# Reviewing an antibody interface on a YebF family protein

The antibody covered a surface made mostly of loops on a YebF family protein from Enterobacterales. An acidic loop ran beside a helix bearing phenylalanine and lysine, while another loop presented a tyrosine and a lysine.

Target sequence: MIKIALTVFIMLMAFNSYASLPASSLACKDEAFKDAKKLLSFYRDNDDRIEIDDSIQPLARIKNPANKNQSFDVLEVWGTIYKGKYRMRLIYSTDSDCLLMGEEILEYANL

Starting antibody Fv: VH: QVQLVQSGAEVKKPGASVKVSCKAFGYTFTYKSIHWVRQAPGQGLEWVGWINPDSGGTNYAQKFQGRVTMTRDTSISTAYMELSRLRSDDTAVYYCARSTNGFWSLGIWGQGTMVTVSS VL: DIQMTQSPSSVSASVGDRVTIACRASESISSYLNWYQQRPGKAPQLLIYAADNLESGVPSRFSGSGSGTDFTLTINSLQPEDFATYYCQQFYRMPWTFGGGTKLEIK

Computed backbone of the complex, before any changes:
Amino acid sequence: MIKIALTVFIMLMAFNSYASLPASSLACKDEAFKDAKKLLSFYRDNDDRIEIDDSIQPLARIKNPANKNQSFDVLEVWGTIYKGKYRMRLIYSTDSDCLLMGEEILEYANL
Amino acid sequence: QVQLVQSGAEVKKPGASVKVSCKAFGYTFTYKSIHWVRQAPGQGLEWVGWINPDSGGTNYAQKFQGRVTMTRDTSISTAYMELSRLRSDDTAVYYCARSTNGFWSLGIWGQGTMVTVSS
Amino acid sequence: DIQMTQSPSSVSASVGDRVTIACRASESISSYLNWYQQRPGKAPQLLIYAADNLESGVPSRFSGSGSGTDFTLTINSLQPEDFATYYCQQFYRMPWTFGGGTKLEIK
Repeated sequence: MIKIALTVFIMLMAFNSYASLPASSLACKDEAFKDAKKLLSFYRDNDDRIEIDDSIQPLARIKNPANKNQSFDVLEVWGTIYKGKYRMRLIYSTDSDCLLMGEEILEYANL
Repeated sequence: QVQLVQSGAEVKKPGASVKVSCKAFGYTFTYKSIHWVRQAPGQGLEWVGWINPDSGGTNYAQKFQGRVTMTRDTSISTAYMELSRLRSDDTAVYYCARSTNGFWSLGIWGQGTMVTVSS
Repeated sequence: DIQMTQSPSSVSASVGDRVTIACRASESISSYLNWYQQRPGKAPQLLIYAADNLESGVPSRFSGSGSGTDFTLTINSLQPEDFATYYCQQFYRMPWTFGGGTKLEIK
């Protein structure tokens, strides 16, 4: 009985411990589009061909490396410059009214 | 729902000008370029040019340089194409369009504006 | 300017047929080619972008292939709604240019 109960508990804990952080909310969606536009515009020197895609993808939340009791929303926005494609990820503190905590941009060759 | 809604049909005499409008709905107007494409009756498609609604920057096909002006009003999410010194061979349906998969893939089109140039 | 040549200019076919439409560029355009469908009195609709990518909502009976100068649109098992004019368009460099169109008619 105890070994069976422990095994079931371990399996339930193992399933819980394999669970990823929850998906980000869309609370900072409007900020993410604005910040993606700014990031790409800065990165590509305000190229007139910059476009920001209509869609936004919430990714799993991430923990603050400096405070493991705090986590952040991560929103992914794509942009293009003519044939070039750019993936941007914007990181927000929802507790601080969508304060931008970090950003990344990745350039993909050839669309 | 993303859509582009154009102004109504126009009848003009040779030598006049026409200004066609294209109002955007359902997205942030400044995030996507607006292209203009025309089609003469019974003919194929011809690219006229594009405008970046954020900067107002434009690029026109050489054939239209000096006769076309593309503008926008960001406060009402509307793009404009003005074609001057009209000739009978400017008779066409004029479309505005924007991309769905980057600058180059025109997946969203207005309904078209017929411009008829006749004496 | 890059000239785009479509062939045939028209084709007659029956519902259920397989139809192939060709588009040739006057110089290499890599894979930078789109396909559009236009029904009479309607705006063009994007079918295929960048040679072989299906636009969202386009039926899988449509497919595109090719690179360089020679491109093909294929429609497998024609449906009544597929009778329209088809245009290719290069976006390799400006000015963007379209093919002359291929009218697909009911036999």

All structures and binding changes described here came from a model's assessment of each predicted interface, and none was measured. Numbering runs sequentially along each chain, without an antibody numbering scheme. Each variant was built from and compared with the parent, the best design up to that point.

## The heavy-chain loops and the contact with target Y82

Heavy-chain Y31D replaced a CDR-H1 tyrosine that rested against target F33, K37 and I52 and shared a backbone hydrogen bond with I52. The predicted effect was strongly negative, and the variant could not be placed reliably. Despite the nearby lysine, aspartate probably could not make up for the ring's broad nonpolar contact.

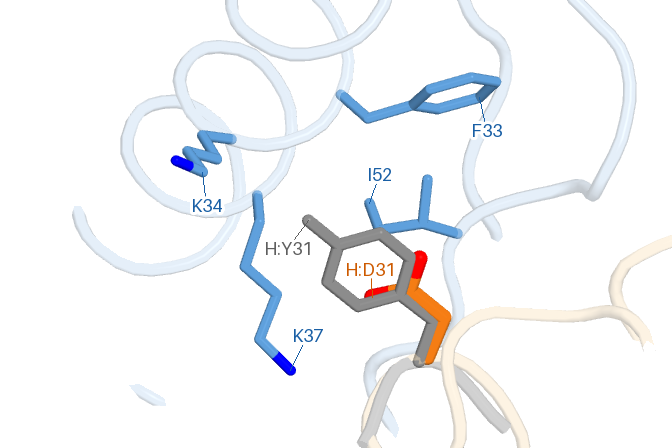
Heavy-chain Y31D is overlaid on the parent's pose, with the old side chain gray, the new one orange and target F33, K34, K37 and I52 blue. Each close-up shows one of several predicted models, with close polar atoms joined by dashes; the text counts only contacts that most of the models share.

Heavy-chain S33Y was paired with light-chain F91R. The serine's backbone had bonded to target E51, while the phenylalanine had touched target K83 and bonded through its backbone to Y82. This variant greatly underperformed in silico, leaving its binding mode uncertain. Crowding by tyrosine or repulsion between arginine and target K83 could have been responsible.

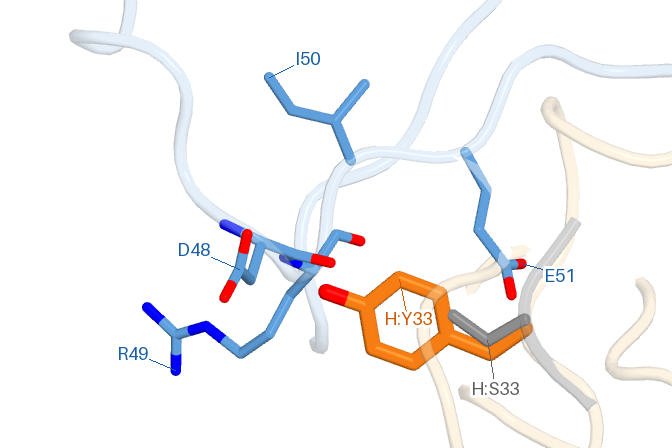
Heavy-chain S33Y is overlaid on the parent's pose beside target D48, R49, I50 and E51.

In CDR-H2, heavy-chain N52D and D54G altered a hydrogen-bond partner of the target D48 backbone and a salt-bridge partner of target K37, respectively. Together they were expected to reduce affinity sharply. No dependable pose emerged, but the pair plausibly put negative charge beside an acid while removing it from beside a lysine.

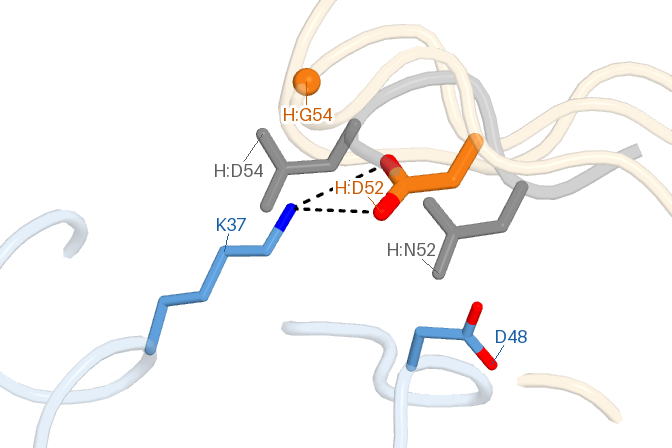
Heavy-chain N52D and D54G appear with target K37 and D48.

Heavy-chain S99T changed a CDR-H3 serine bonded to target E51, and the accompanying light-chain W96I removed a CDR-L3 ring that touched and hydrogen-bonded to target Y82. The variant outperformed the parent in silico, and both substitutions were carried forward. Threonine kept the bond, isoleucine made no persistent contact, and heavy-chain F103 came to rest against target K83. Removing the tryptophan may have let CDR-H3 settle, although neither substitution was tested alone.

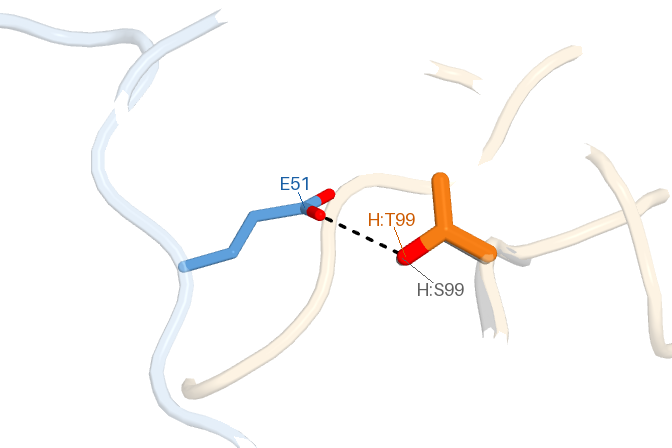
Heavy-chain S99T is shown with target E51.

## CDR-H3 and the surroundings of target K83

Heavy-chain R98Q and N101S replaced an arginine that formed a salt bridge with target D54 and an asparagine that grazed target T80. Their predicted effect was strongly negative, with no trustworthy placement of the antibody. Loss of the charge pair seemed the likelier cause, though the serine could also have altered the loop.

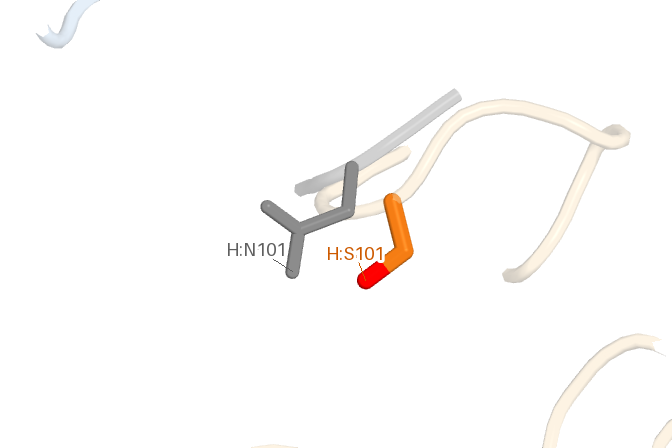
Heavy-chain N101S is shown with no target residue close enough to draw.

Heavy-chain F103E and W104Y changed adjacent aromatics, the first lying against target K83 and K85, the second against target R49 and Y82. The pair was expected to reduce affinity. Glutamate kept contact with K85 and formed a salt bridge to it, and tyrosine still met Y82, but their contacts with K83 and R49 disappeared. The new charge pair apparently did not repay the lost packing.

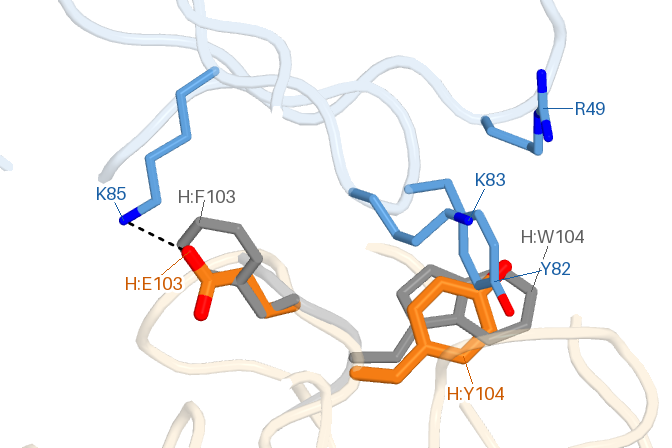
Heavy-chain F103E and W104Y appear among target R49, Y82, K83 and K85.

Light-chain Y32K put lysine where a CDR-L1 ring had leaned on target K83. It underperformed by a wide margin in silico, and its pose was uncertain. An aromatic face can cradle a lysine's hydrocarbon stem, whereas a second lysine probably brought repulsion.

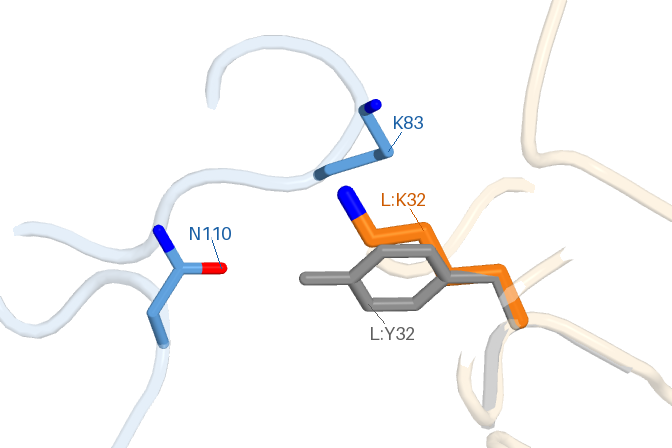
Light-chain Y32K is overlaid on the parent's pose near target K83 and N110.

## CDR-H1 and CDR-H2 along the acidic loop

Heavy-chain S33L changed the serine whose backbone bonded to target E51. The substitution was expected to enhance affinity and joined the parent. Leucine preserved the bond and added contact with target R49 and E51, probably by filling space along their side-chain stems. The earlier tyrosine may have been too bulky here, but its partner substitution left that unresolved.

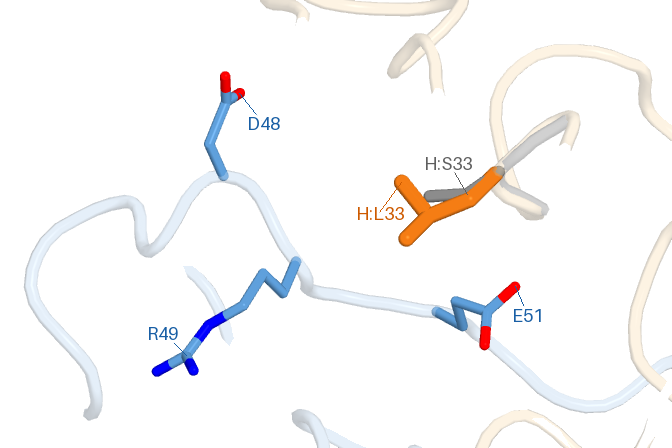
Heavy-chain S33L is shown beside target D48, R49 and E51.

Heavy-chain Y27R and N52Y came next. The tyrosine had only brushed target D54, while the asparagine sat against target D48, bonding to its backbone and side chain. The predicted effect was large and negative, and no reliable complex was obtained. A ring may not have fitted the asparagine's compact polar site, though the arginine could also have contributed.

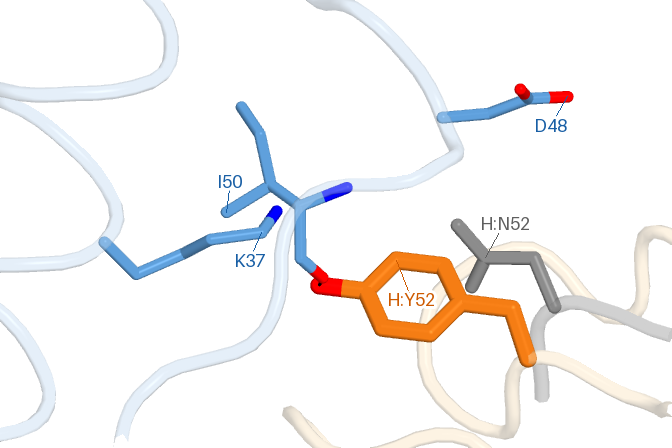
Heavy-chain N52Y appears with target K37, D48 and I50.

Heavy-chain K32H replaced a lysine that lay along target E51 and formed a salt bridge with target D53. This was expected to reduce affinity greatly. Histidine held no steady contact and the pose shifted, separating heavy-chain Y31 from target F33 and heavy-chain W50 from target D48. Light-chain Y92 also lost its backbone bond to target Y82. The lysine's reach and charge thus seemed to help position both chains.

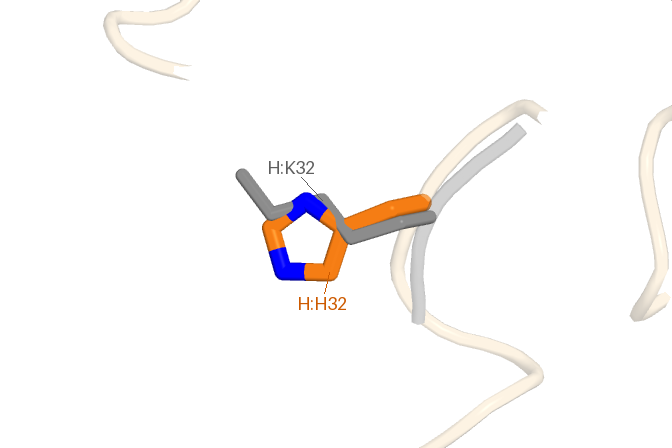
Heavy-chain K32H is shown with the parent overlaid on the new pose and no target residue close enough to draw.

Heavy-chain N52R, at the asparagine holding target D48, was combined with light-chain R93L, at a residue whose backbone bonded to target Y82. In silico the variant underperformed severely and lacked a convincing pose. Arginine's charge suited the acidic loop, but its length may have been excessive; the leucine's share could not be separated.

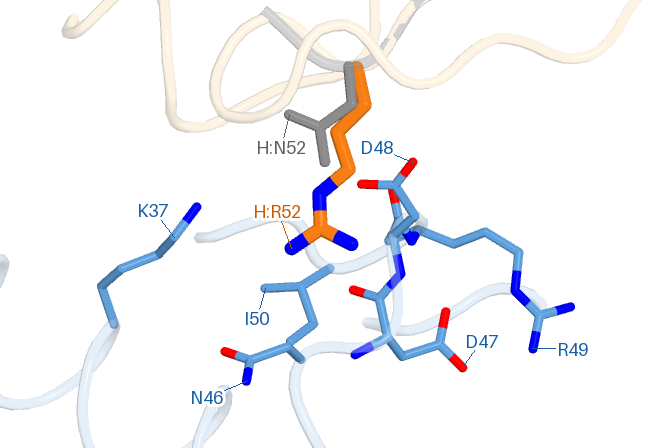
Heavy-chain N52R is overlaid on the parent's pose among target K37, N46, D47, D48, R49 and I50.

## CDR-L3 and the flanks of the acidic loop

Light-chain R93D reversed the charge of that same backbone partner of target Y82. The predicted effect was neutral, and the parent was retained. Aspartate only skimmed Y82, while heavy-chain T99 gained contact with target E51. Charge at this position appeared to matter little.

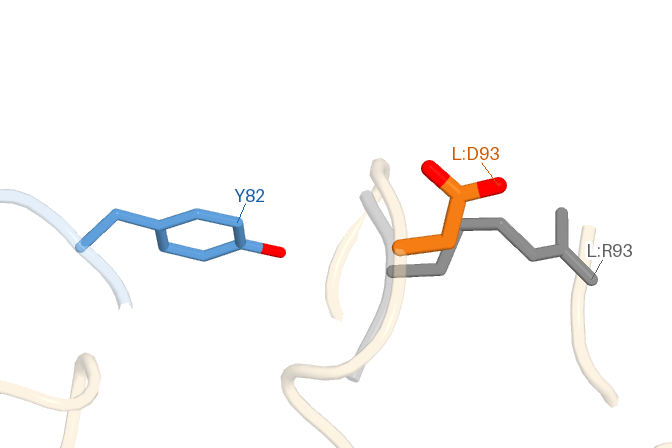
Light-chain R93D is shown with target Y82.

Heavy-chain W50H and R98H replaced the ring covering target D48 and R49 and the arginine paired with target D54. The combination underperformed in silico. Neither histidine maintained a target contact, and heavy-chain K32 lost its packing against target E51. Both replacements were probably too short to do their predecessors' work.

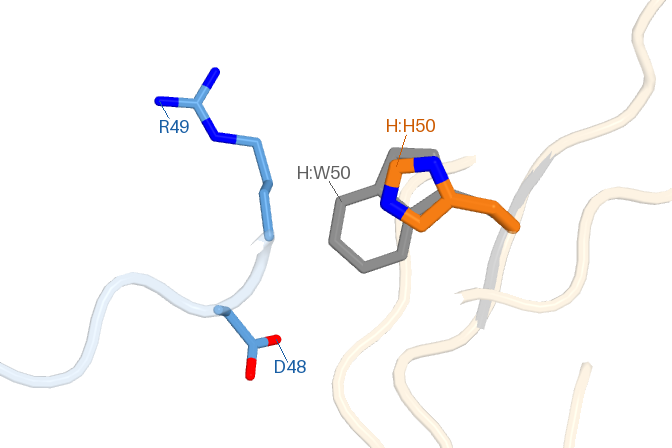
Heavy-chain W50H appears beside target D48 and R49.

Heavy-chain Y27N changed only the CDR-H1 tyrosine at the fringe of target D54. It was expected to reduce affinity substantially. Asparagine made no lasting contact, and the pose moved. So faint an original contact did not explain the result; the ring may instead have supported the shape of CDR-H1.

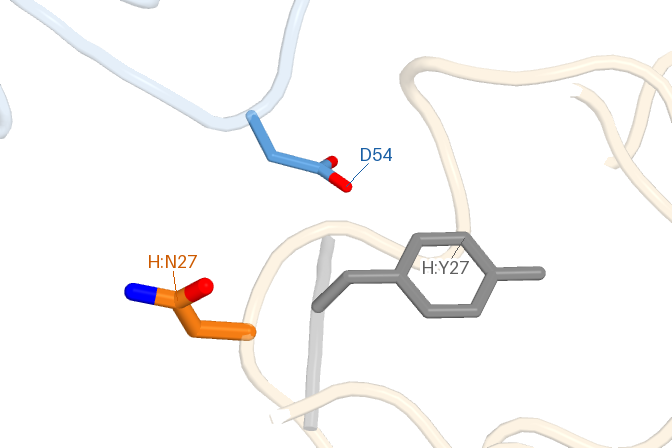
Heavy-chain Y27N is shown with target D54.

Light-chain Y92D replaced a tyrosine that bonded through its backbone to target Y82 and K83. The predicted effect was positive, and this variant became the parent. Aspartate retained those bonds and added a salt bridge to K83, which likely explained the gain.

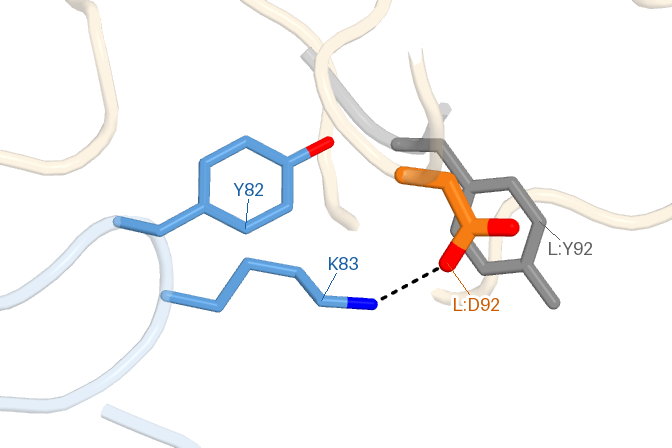
Light-chain Y92D appears with target Y82 and K83.

Heavy-chain T30W and K32Y altered a threonine whose backbone bonded to target K37 and the lysine engaging target E51 and D53. The variant fell far short of the parent in silico. Tryptophan found no stable contact, while tyrosine still touched E51 but traded the D53 salt bridge for a bond to the target D54 backbone. Heavy-chain Y31 lost contact with target K37, and heavy-chain R98 its salt bridge to target D54, suggesting that the added bulk disturbed neighbouring interactions.

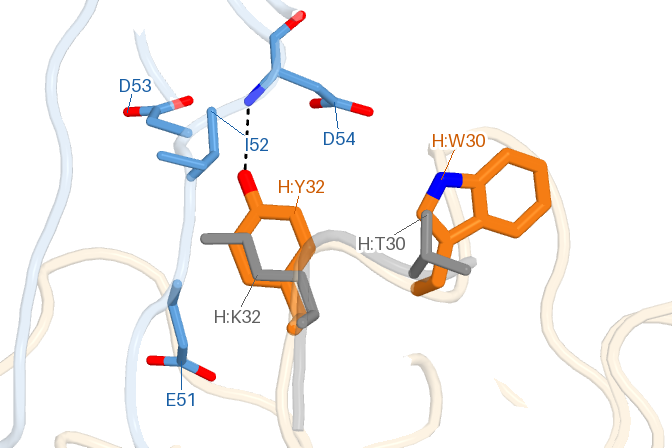
Heavy-chain T30W and K32Y are shown with target E51, I52, D53 and D54.

Light-chain F91L replaced the phenylalanine that touched target K83 and bonded through its backbone to target Y82. Expected affinity was essentially unchanged, so the parent stayed. Leucine kept the bond but not the K83 contact, and heavy-chain T30 lost its bond to target K37. The ring seemed dispensable in this parent.

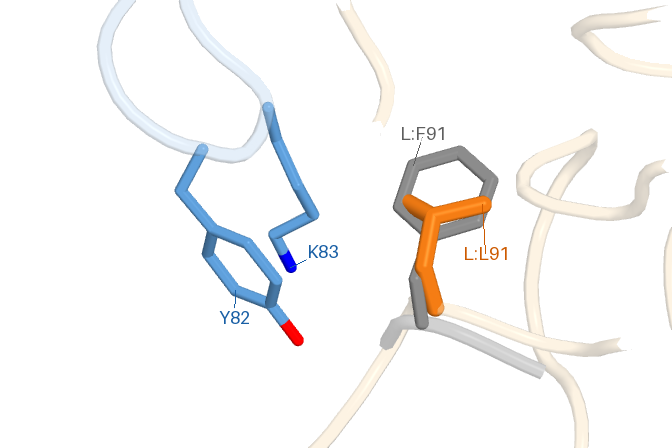
Light-chain F91L appears beside target Y82 and K83.

Across the same target loop, heavy-chain F103Y added a hydroxyl to a residue that now met target K83 and L111 and shared a backbone bond with Y82. It performed about as well as the parent in silico and was not adopted. Tyrosine kept the bond and the K83 contact while exchanging L111 for target K85, apparently an even trade.

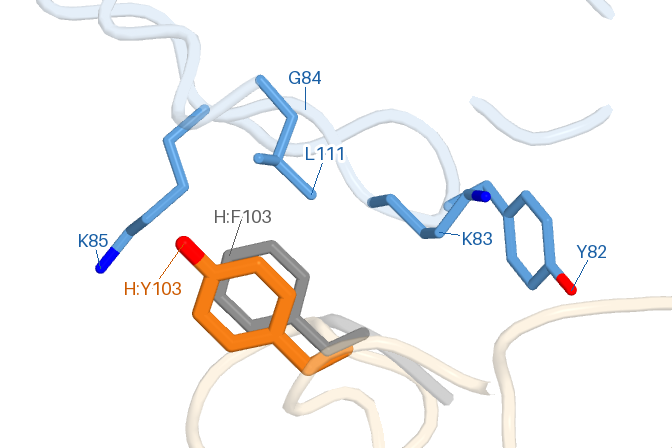
Heavy-chain F103Y is shown among target Y82, K83, G84, K85 and L111.

## The interface as a whole

The best design carried heavy-chain S33L and S99T with light-chain Y92D and W96I. It far outperformed the starting antibody in silico, and its interface was modelled with confidence.

Final sequence: VH: QVQLVQSGAEVKKPGASVKVSCKAFGYTFTYKLIHWVRQAPGQGLEWVGWINPDSGGTNYAQKFQGRVTMTRDTSISTAYMELSRLRSDDTAVYYCARTTNGFWSLGIWGQGTMVTVSS VL: DIQMTQSPSSVSASVGDRVTIACRASESISSYLNWYQQRPGKAPQLLIYAADNLESGVPSRFSGSGSGTDFTLTINSLQPEDFATYYCQQFDRMPITFGGGTKLEIK

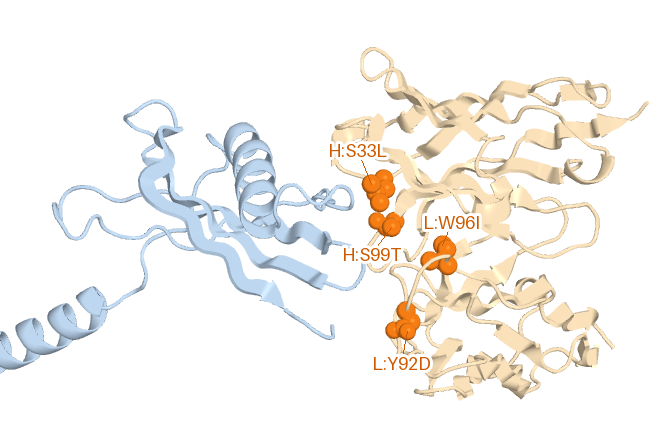
The final complex shows the target in pale blue, the antibody in pale orange and the side chains that differ from the start as orange spheres.

Along the acidic loop, the predictions favored long, positive side chains at heavy-chain K32 and R98, facing target D53 and D54. Around target D48, R49 and E51, they favored compact polar residues at heavy-chain N52 and T99, with nonpolar cover from heavy-chain L33 and W50. At the helix, the preferred design kept aromatic heavy-chain Y31 against target F33 and acidic heavy-chain D54 against target K37.

Around target Y82 and K83, the predictions favored backbone hydrogen bonds from CDR-L3, an acid at light-chain position 92, and aromatics at light-chain 32 and heavy-chain 103 and 104. Light-chain 91 tolerated leucine, and light-chain 93 aspartate. The predictions argued against adding positive charge beside target K83, removing the rings of heavy-chain Y27 or Y31, and replacing heavy-chain K32. Bulky residues at heavy-chain 52 and shorter ones at heavy-chain 50 or 98 also looked unfavorable, although that evidence came only from paired substitutions.